# Reshaping an antibody against an archaeal UPF0248 protein

The starting design is an antibody Fv of 228 residues, modelled against the UPF0248 protein AYL30_005480 from Candidatus Bathyarchaeota. All structures and binding effects described here come from computer prediction, not laboratory measurement.

Target sequence: MPKKPRSREIIEQILWDKRFKAEDYILSYVHRGAVGERRNIPLNRILNVKHSWISFIDEEGVESRIPLHRVVEIRNVKTGRRVWAKASA

Starting design: VH: DVQLVESGGGLVQPGGSLRLSCTVSGISVSDIHMTWVRQAPGKGLEYIGYINKRGTTNYADSVKGRFTISKDTSKNTVYLQMNSLRAEDTAVYYCARFEQDYIRLDLWGQGTLVTVSS VL: DIQMTQSPSTLSASVGDRVTITCQSSQNDFGPYRLSWYQQKPGKAPKLLIYWAYRLQSGVPSRFSGSGSGTEFTLTISSLQPDDFATYYCAGLAPNIRWTFGQGTKLEIK

Predicted starting complex, target first:
Amino acid sequence: MPKKPRSREIIEQILWDKRFKAEDYILSYVHRGAVGERRNIPLNRILNVKHSWISFIDEEGVESRIPLHRVVEIRNVKTGRRVWAKASA
Amino acid sequence: DVQLVESGGGLVQPGGSLRLSCTVSGISVSDIHMTWVRQAPGKGLEYIGYINKRGTTNYADSVKGRFTISKDTSKNTVYLQMNSLRAEDTAVYYCARFEQDYIRLDLWGQGTLVTVSS
Amino acid sequence: DIQMTQSPSTLSASVGDRVTITCQSSQNDFGPYRLSWYQQKPGKAPKLLIYWAYRLQSGVPSRFSGSGSGTEFTLTISSLQPDDFATYYCAGLAPNIRWTFGQGTKLEIK
């Protein structure tokens, strides 16, 4: 079976490969377990990409961290294409 | 157009206090994040502190506990309160806007000189 | 903590030369999105040249370019002009919105 890349690998590709414009992509994650509550981060606000977590600058200019397992979707906002989605659906 | 202008620099004795201002025009201080950077004579640039648009602050270890950054929205100004000044605090002090979407210091004031000397 | 180390400290060059300044981060996987370059002339404030390691700031001449990722980043001026004699700093964004600057590279006329 073809291997599915991890969300971290897609995030790194978009951030490190200059053929991508990080501002064209958003990352959706689950926040605090609220029903239907997802938060979106433009990829151009990510500060660190580590093995199990990422950090980003929120709307208030504060660095926040989330575990990578909370990432559910990465989407191109210009085309609407999902470039990554969590397999649980 | 957005502009930043520092003021309040001058000569102060060791142990003294001084308040610097960074006056903003063209945008509200409530919509920007501000960084203070200093440069000792003949030396490089040194980060000293940050205030986000809501007023949350962070400081370099070298100034923590002595320097305080604040905002006054009615005067559209960011302040740097410097206490317990030391000779090594002698520098030109710049304010610079942190632009979070592209992770850059895209706008700088012209600086104000602080001299700490007996 | 993260340190940015520039080389060379001083560079002598002539108008028309191609020059390269390097900046090394102490963090091995330092992302290019956290790296920017600044130009400073005597008595003046720093001016942003390059952000995201390779993106040119609006109004900056195209003879300036940046590259690199991970540990080593470079600023290149393809054909040096008289206006380019200045001190150049790289800057990296460290955790908690802290900036760390390289020690600077003074570019002097030969």

Numbering runs sequentially along each chain, not by an antibody scheme. Antibody residues are marked heavy or light, and unmarked residues belong to the target.

The heavy chain's CDR-H2 loop meets target Glu60 and Gly61, while CDR-H3 reaches Glu23, Asn44, Arg45, Leu47 and Ile57. The light chain also covers Leu47 and Ile57, and extends over Leu15, Trp16 and Lys18. Each step mutates the best design so far, called the template.

## Step 1: Heavy 54 and light 93

Heavy arginine 54 to glutamine and light leucine 93 to glutamine, placed in the template, shift predicted binding unfavorably. Heavy Gln54 trades a salt bridge with Glu60 for a hydrogen bond, and light Gln93 only grazes Leu47, where leucine packed. Heavy Tyr50 and light Arg34 also lose hydrogen bonds to the target backbone. Either mutation could be responsible.

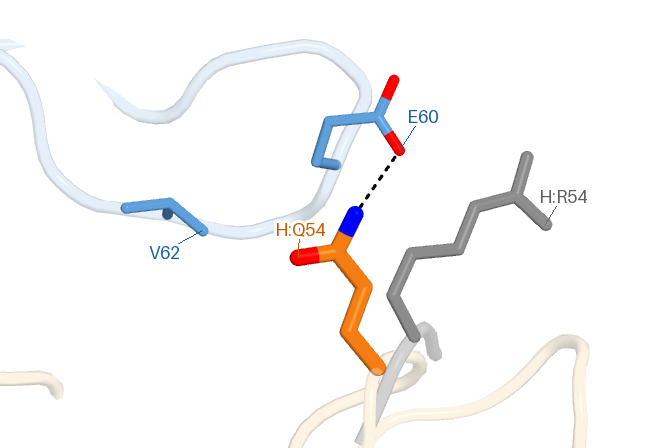
Heavy arginine 54 to glutamine beside Glu60 and Val62, with the old side chain gray, the new one orange and target residues blue. Here and below, any dashes link polar atoms that lie close in one sampled model; only those that persist from model to model count as bonds in the text.

## Step 2: Heavy 54, light 31 and 97

With heavy arginine 54 to histidine, light glycine 31 to isoleucine and light isoleucine 97 to tryptophan, the modelled interaction loses much of its strength. The template has light Gly31 near Trp16 and light Ile97 against Ile57. Larger residues might crowd these spots, but the variant cannot be placed reliably enough to tell.

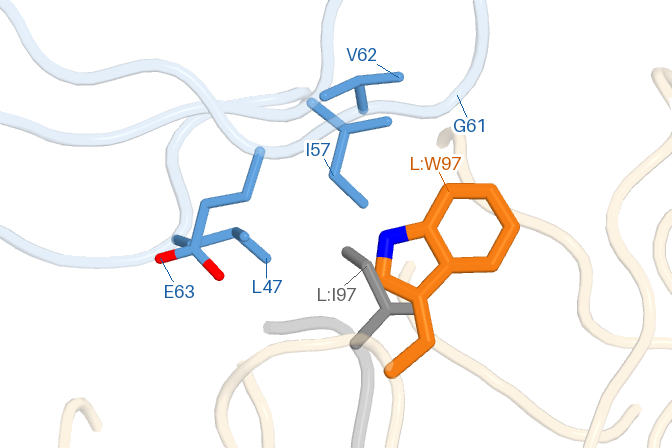
Light isoleucine 97 to tryptophan, with target Leu47, Ile57 and Glu63.

## Step 3: Heavy 99, light 32 and 33

Heavy glutamate 99 to methionine, light proline 32 to isoleucine and light tyrosine 33 to tryptophan render the antibody a more potent binder in the prediction. Light Trp33 still rests on Leu15 but exchanges Ile46 and Leu47 for Asn48 and Val49. Light Ile32 gives up proline's contact with Trp16, and heavy 99 has no lasting contact before or after.

Elsewhere, heavy Tyr102 gains hydrogen bonds to Glu23 and Asn44, while heavy Asp101 and light Arg34 lose bonds. The benefit may therefore involve a wider resettling. This variant becomes the template.

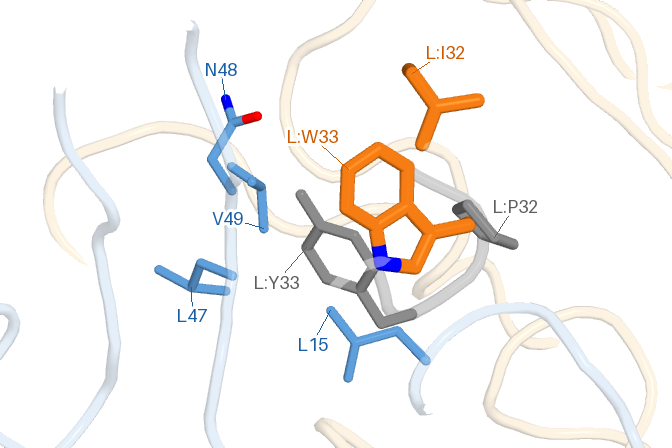
Light tyrosine 33 to tryptophan and proline 32 to isoleucine near target Leu15, Asn48 and Val49, with the old binder overlaid on the new pose.

## Step 4: Light 31 and 34

Put simply, light glycine 31 to proline and light arginine 34 to aspartate are predicted to make the antibody stick far less tightly. Light Arg34 lies against Leu47 and donates a hydrogen bond to the Ile46 backbone, which a short, negative aspartate could hardly imitate. Proline may also strain the loop. With no dependable pose, both ideas remain guesses.

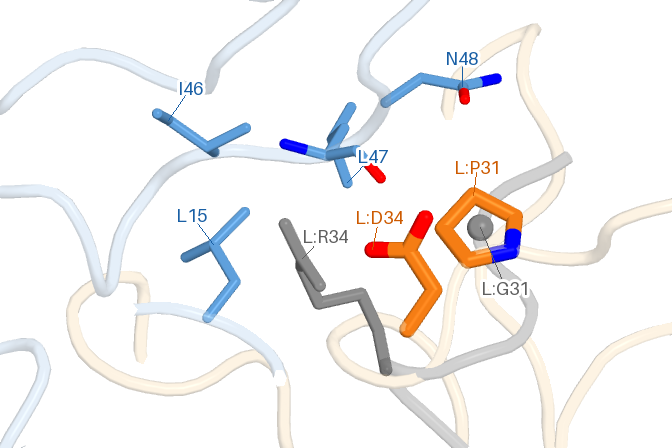
Light arginine 34 to aspartate and glycine 31 to proline, overlaid on the template's pose near target Ile46, Leu47 and Asn48.

## Step 5: Heavy 101 and 102, light 55

Against the template, the variant with heavy aspartate 101 to lysine, heavy tyrosine 102 to histidine and light arginine 55 to phenylalanine loses badly on predicted affinity. Lysine replaces a salt bridge to Arg45 with a like charge, a plausible cost. Heavy His102 keeps bonds to Glu23 and Asn44 but leaves Ala22, and light Phe55 drops contacts that were already faint.

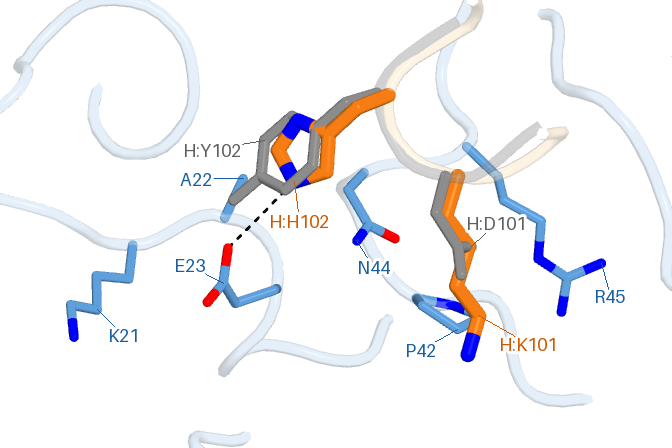
Heavy tyrosine 102 to histidine and aspartate 101 to lysine, with target Glu23, Asn44 and Arg45.

## Step 6: Heavy 102 and light 29

Heavy tyrosine 102 to phenylalanine and light aspartate 29 to threonine leave computed binding about where it was. The tyrosine's hydrogen bonds to Ala22 and Glu23 disappear, as does the aspartate's salt bridge to Lys50. These seem dispensable, although new packing of heavy Lys53 against Glu60 may compensate. The template stays.

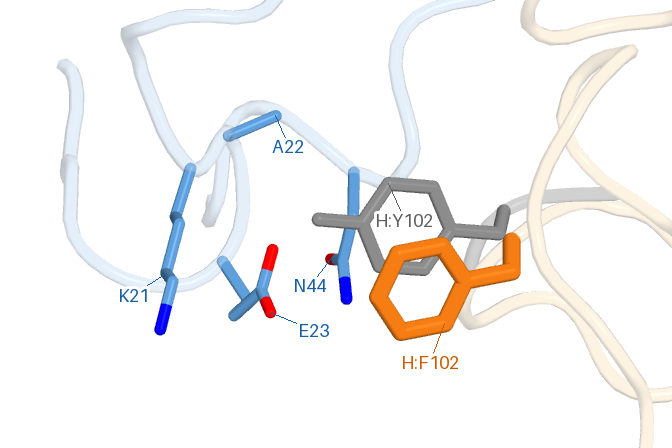
Heavy tyrosine 102 to phenylalanine, with target Ala22, Glu23 and Asn44.

## Step 7: Heavy 50 and 52

With heavy tyrosine 50 to threonine and heavy asparagine 52 to serine, the predicted interaction loses strength. Serine preserves the bond to the Glu60 backbone, but both positions lose their hold on Gly61. Shorter side chains probably cannot reach a glycine, which offers only backbone.

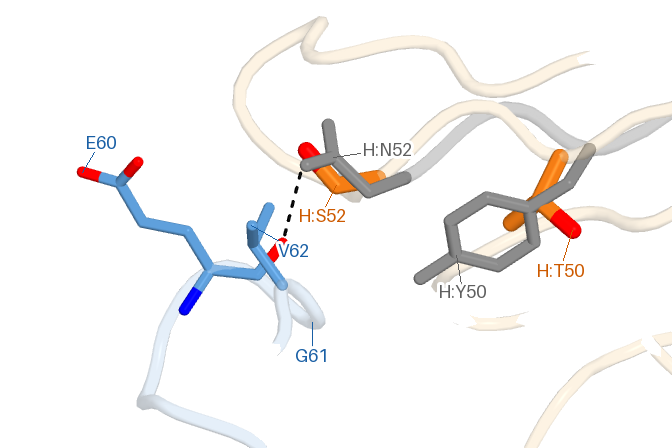
Heavy asparagine 52 to serine and tyrosine 50 to threonine, with target Glu60, Gly61 and Val62.

## Step 8: Heavy 98 and 102

Heavy phenylalanine 98 to tyrosine and heavy tyrosine 102 to aspartate render the modelled binder far less potent. Heavy Asp102 puts a negative charge near Glu23, where repulsion is likely. Heavy Tyr98 also loses most of the packing against Ile57, and heavy Tyr50 lets go of Gly61, so the cost may be shared.

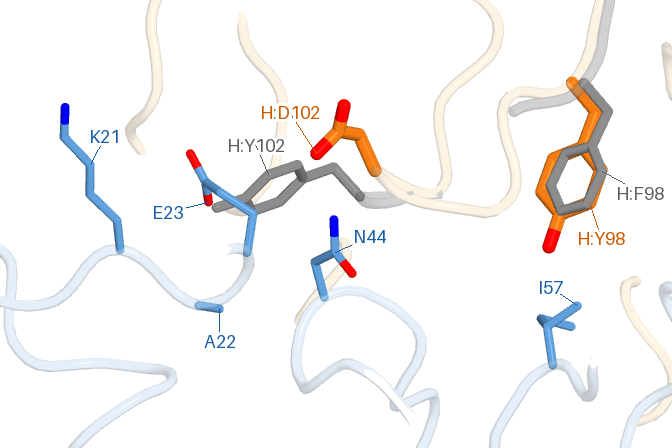
Heavy tyrosine 102 to aspartate and phenylalanine 98 to tyrosine, with target Glu23, Asn44 and Ile57.

## Step 9: Heavy 50 and light 34

Heavy tyrosine 50 to serine and light arginine 34 to lysine are expected to make the antibody stick less tightly. Lysine stays engaged, bonding to Asn48 and the Leu47 backbone. Serine loses the Gly61 bond, while heavy Asn52 and heavy Tyr102 lose bonds to the target backbone too. Together with step 7, this suggests that shortening heavy Tyr50 is costly.

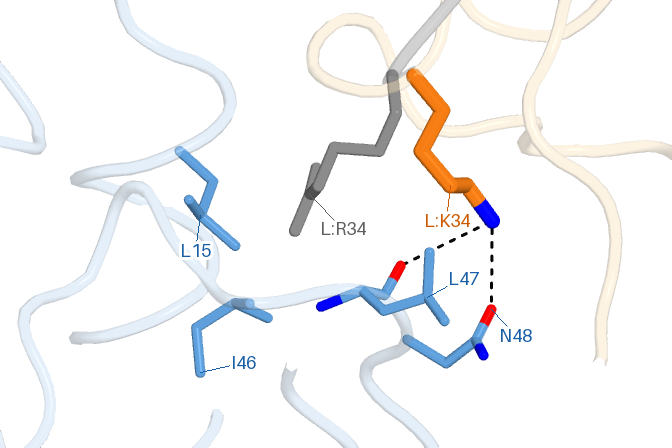
Light arginine 34 to lysine, with target Ile46, Leu47 and Asn48.

## Step 10: Light 31 and 95

The variant with light glycine 31 to valine and light proline 95 to glycine roughly ties with the template on predicted affinity. Before and after, light 31 merely brushes Leu47 and Asn48, and light 95 skims Glu63, so little seems at stake. Neither mutation is kept.

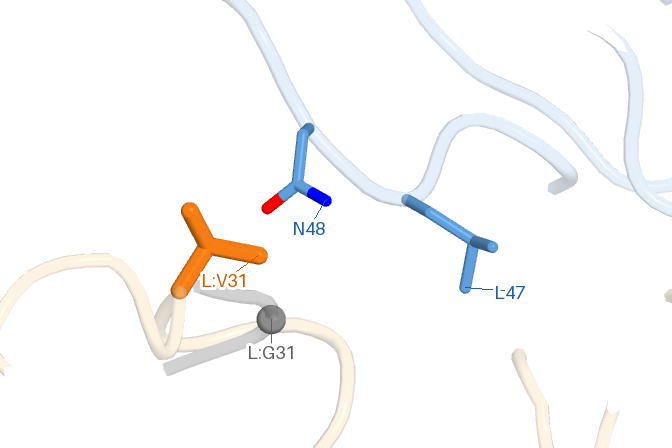
Light glycine 31 to valine, with target Leu47 and Asn48.

## Step 11: Light 34 and 54

Light arginine 34 to lysine and light tyrosine 54 to histidine leave predicted binding essentially unchanged. Lysine keeps the Leu47 packing and bonds to Asn48 instead of Ile46, while histidine rests on Lys18 as tyrosine did. The template stays, and the tolerance for lysine points further toward heavy Ser50 as the problem in step 9.

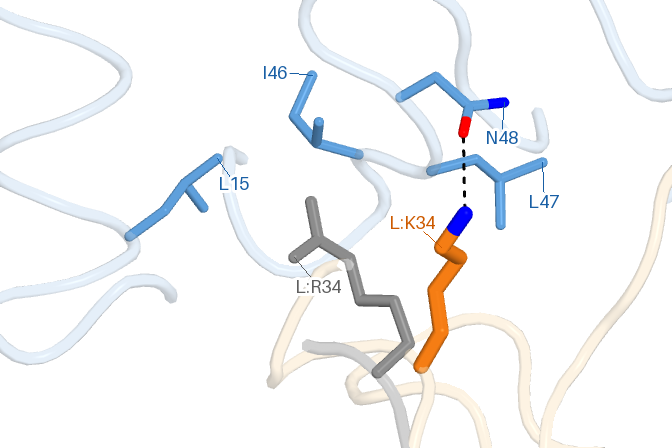
Light arginine 34 to lysine, with target Leu15, Ile46, Leu47 and Asn48.

## Step 12: Heavy 100 and light 33

With heavy glutamine 100 to threonine and light tryptophan 33 to proline, the computed interaction keeps about the same strength. Threonine retains Ile57 but loses Arg45 and Glu59, and salt bridges to Glu60 and Lys50 vanish elsewhere. Proline keeps Leu15 and swaps Asn48 and Val49 for Trp16. Its neighbors may make up the difference, as light Gly31 bonds to Trp16 and light Ile32 covers Ile46 and Leu47. The template is unchanged.

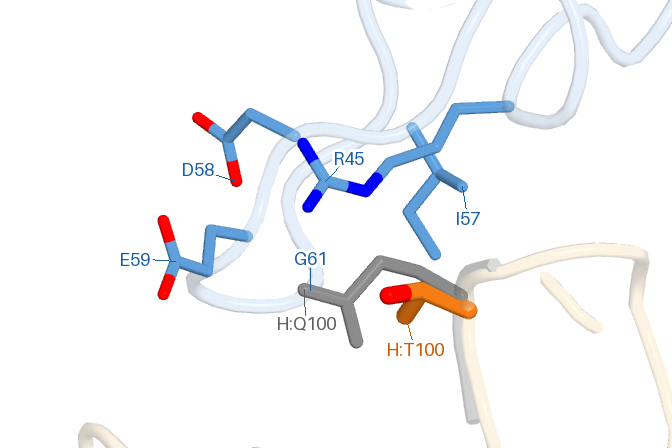
Heavy glutamine 100 to threonine, with target Arg45, Ile57 and Glu59.

## Step 13: Heavy 101 and 102

Heavy aspartate 101 to asparagine and heavy tyrosine 102 to asparagine render the binder more potent in the model. Heavy Asn101 holds Arg45 by a hydrogen bond in place of the salt bridge. Heavy Asn102 leaves Ala22 and Glu23 and adds a bond to Asn44, while light Trp33 gains bonds to the Ile46 and Leu47 backbone. Neutral amides, able to both donate and accept hydrogen bonds, may suit this patch of mixed charge. Both mutations enter the template.

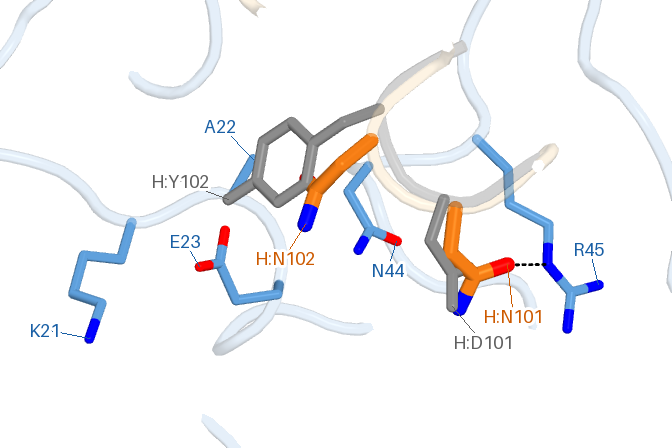
Heavy tyrosine 102 and aspartate 101, each to asparagine, with target Glu23, Asn44 and Arg45.

## Step 14: Light 29 and 54

Light aspartate 29 to phenylalanine and light tyrosine 54 to asparagine are predicted to make the antibody stick far less tightly. Light 29 has little contact either way, but light Asn54 scarcely reaches Lys18. Since histidine was tolerated, a ring against that lysine may matter. Heavy Gln100 also loses its bond to the Glu59 backbone, and light Leu93 slips off Leu47.

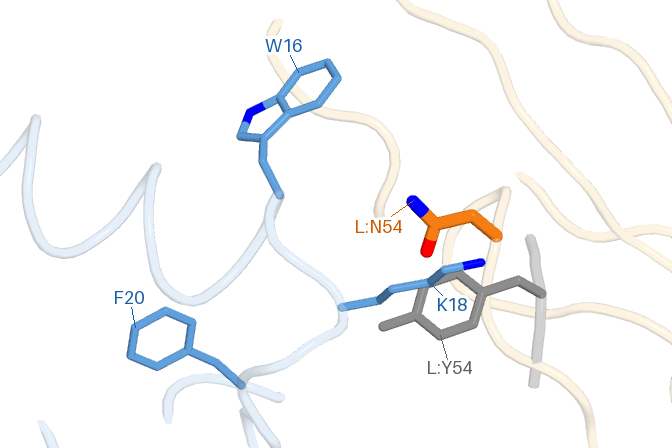
Light tyrosine 54 to asparagine, with target Trp16, Lys18 and Phe20.

## Step 15: Heavy 54 and 103

Against the template, the variant with heavy arginine 54 to leucine and heavy isoleucine 103 to leucine wins on predicted affinity. Heavy Leu54 still lies against Glu60, without the salt bridge. Heavy 103 moves from Ile57 to Leu47, and heavy His33 gains a bond to the Glu59 backbone, though heavy Asn101 loses some packing. A better fit may outweigh the lost charge pair. Both mutations are carried forward.

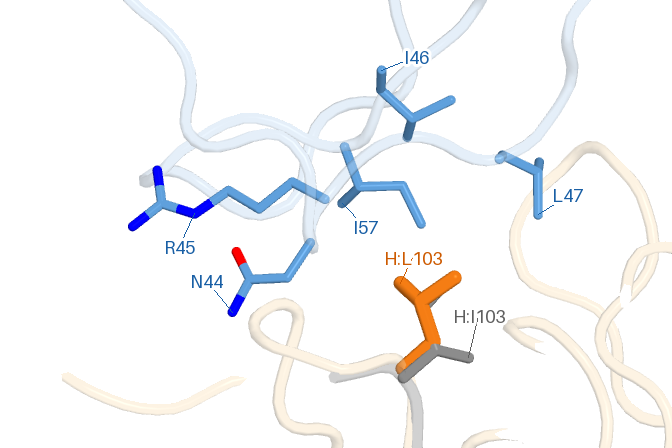
Heavy isoleucine 103 to leucine, with target Leu47 and Ile57.

## Step 16: Heavy 54 and light 33

Heavy leucine 54 to histidine and light tryptophan 33 to isoleucine shift predicted binding sharply for the worse. Light Ile33 keeps only Trp16, losing the packing against Leu15 and Leu47 and the bonds to the Ile46 and Leu47 backbone. Unlike in step 12, its neighbors do not fill in, which may explain the difference. Heavy His54 gains a bond to Glu60, but heavy His33 and heavy Lys53 lose contacts with Glu59.

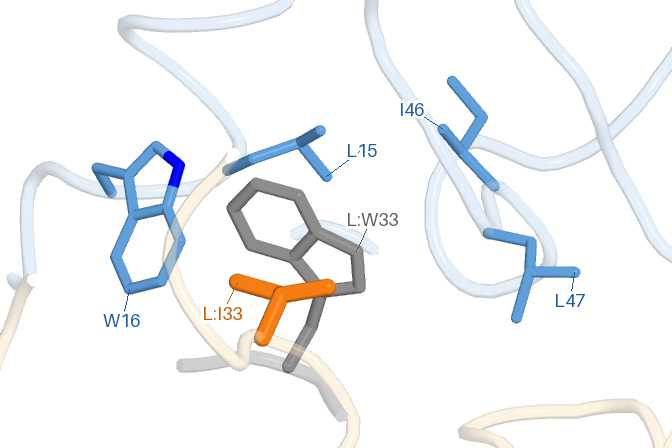
Light tryptophan 33 to isoleucine, with target Leu15, Trp16, Ile46 and Leu47.

## What this target wants

The best design comes from step 15 and is predicted to bind far better than the start. It carries heavy Leu54, Met99, Asn101, Asn102 and Leu103, plus light Ile32 and Trp33.

Final design: VH: DVQLVESGGGLVQPGGSLRLSCTVSGISVSDIHMTWVRQAPGKGLEYIGYINKLGTTNYADSVKGRFTISKDTSKNTVYLQMNSLRAEDTAVYYCARFMQNNLRLDLWGQGTLVTVSS VL: DIQMTQSPSTLSASVGDRVTITCQSSQNDFGIWRLSWYQQKPGKAPKLLIYWAYRLQSGVPSRFSGSGSGTEFTLTISSLQPDDFATYYCAGLAPNIRWTFGQGTKLEIK

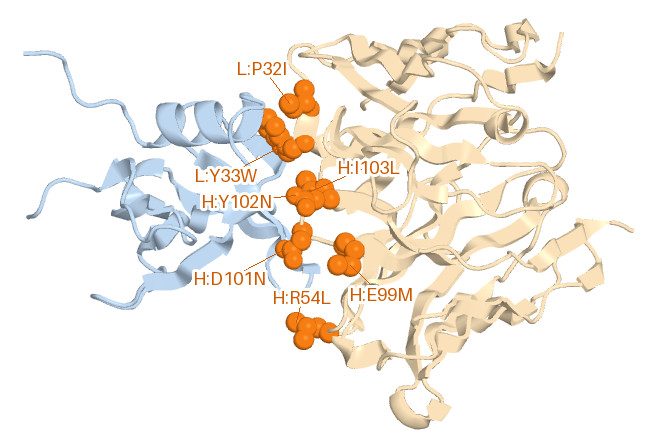
The final complex, with the target pale blue, the binder pale orange and side chains that differ from the start as orange spheres.

Because the mutations come in groups, individual preferences are inferences. The predictions favor hydrophobic cover for Leu47 and Ile57, supplied by heavy Phe98 and Leu103 and light Leu93 and Ile97. They favor light Trp33 spanning Leu15, Trp16 and Leu47, although proline is tolerated when its neighbors take up contacts. Light 34 appears to suit a long, positive side chain, and light 54 a ring against Lys18.

On the polar side, the predictions favor heavy Tyr50 and Asn52 bonding to the backbone of Glu60 and Gly61, and neutral amides at heavy 101 and 102 beside Arg45 and Asn44. Salt bridges to Arg45, Lys50 and Glu60 look optional. The modelled results argue against a positive charge beside Arg45, a negative charge beside Glu23 or at light 34, and a side chain at heavy 50 too short to reach Gly61.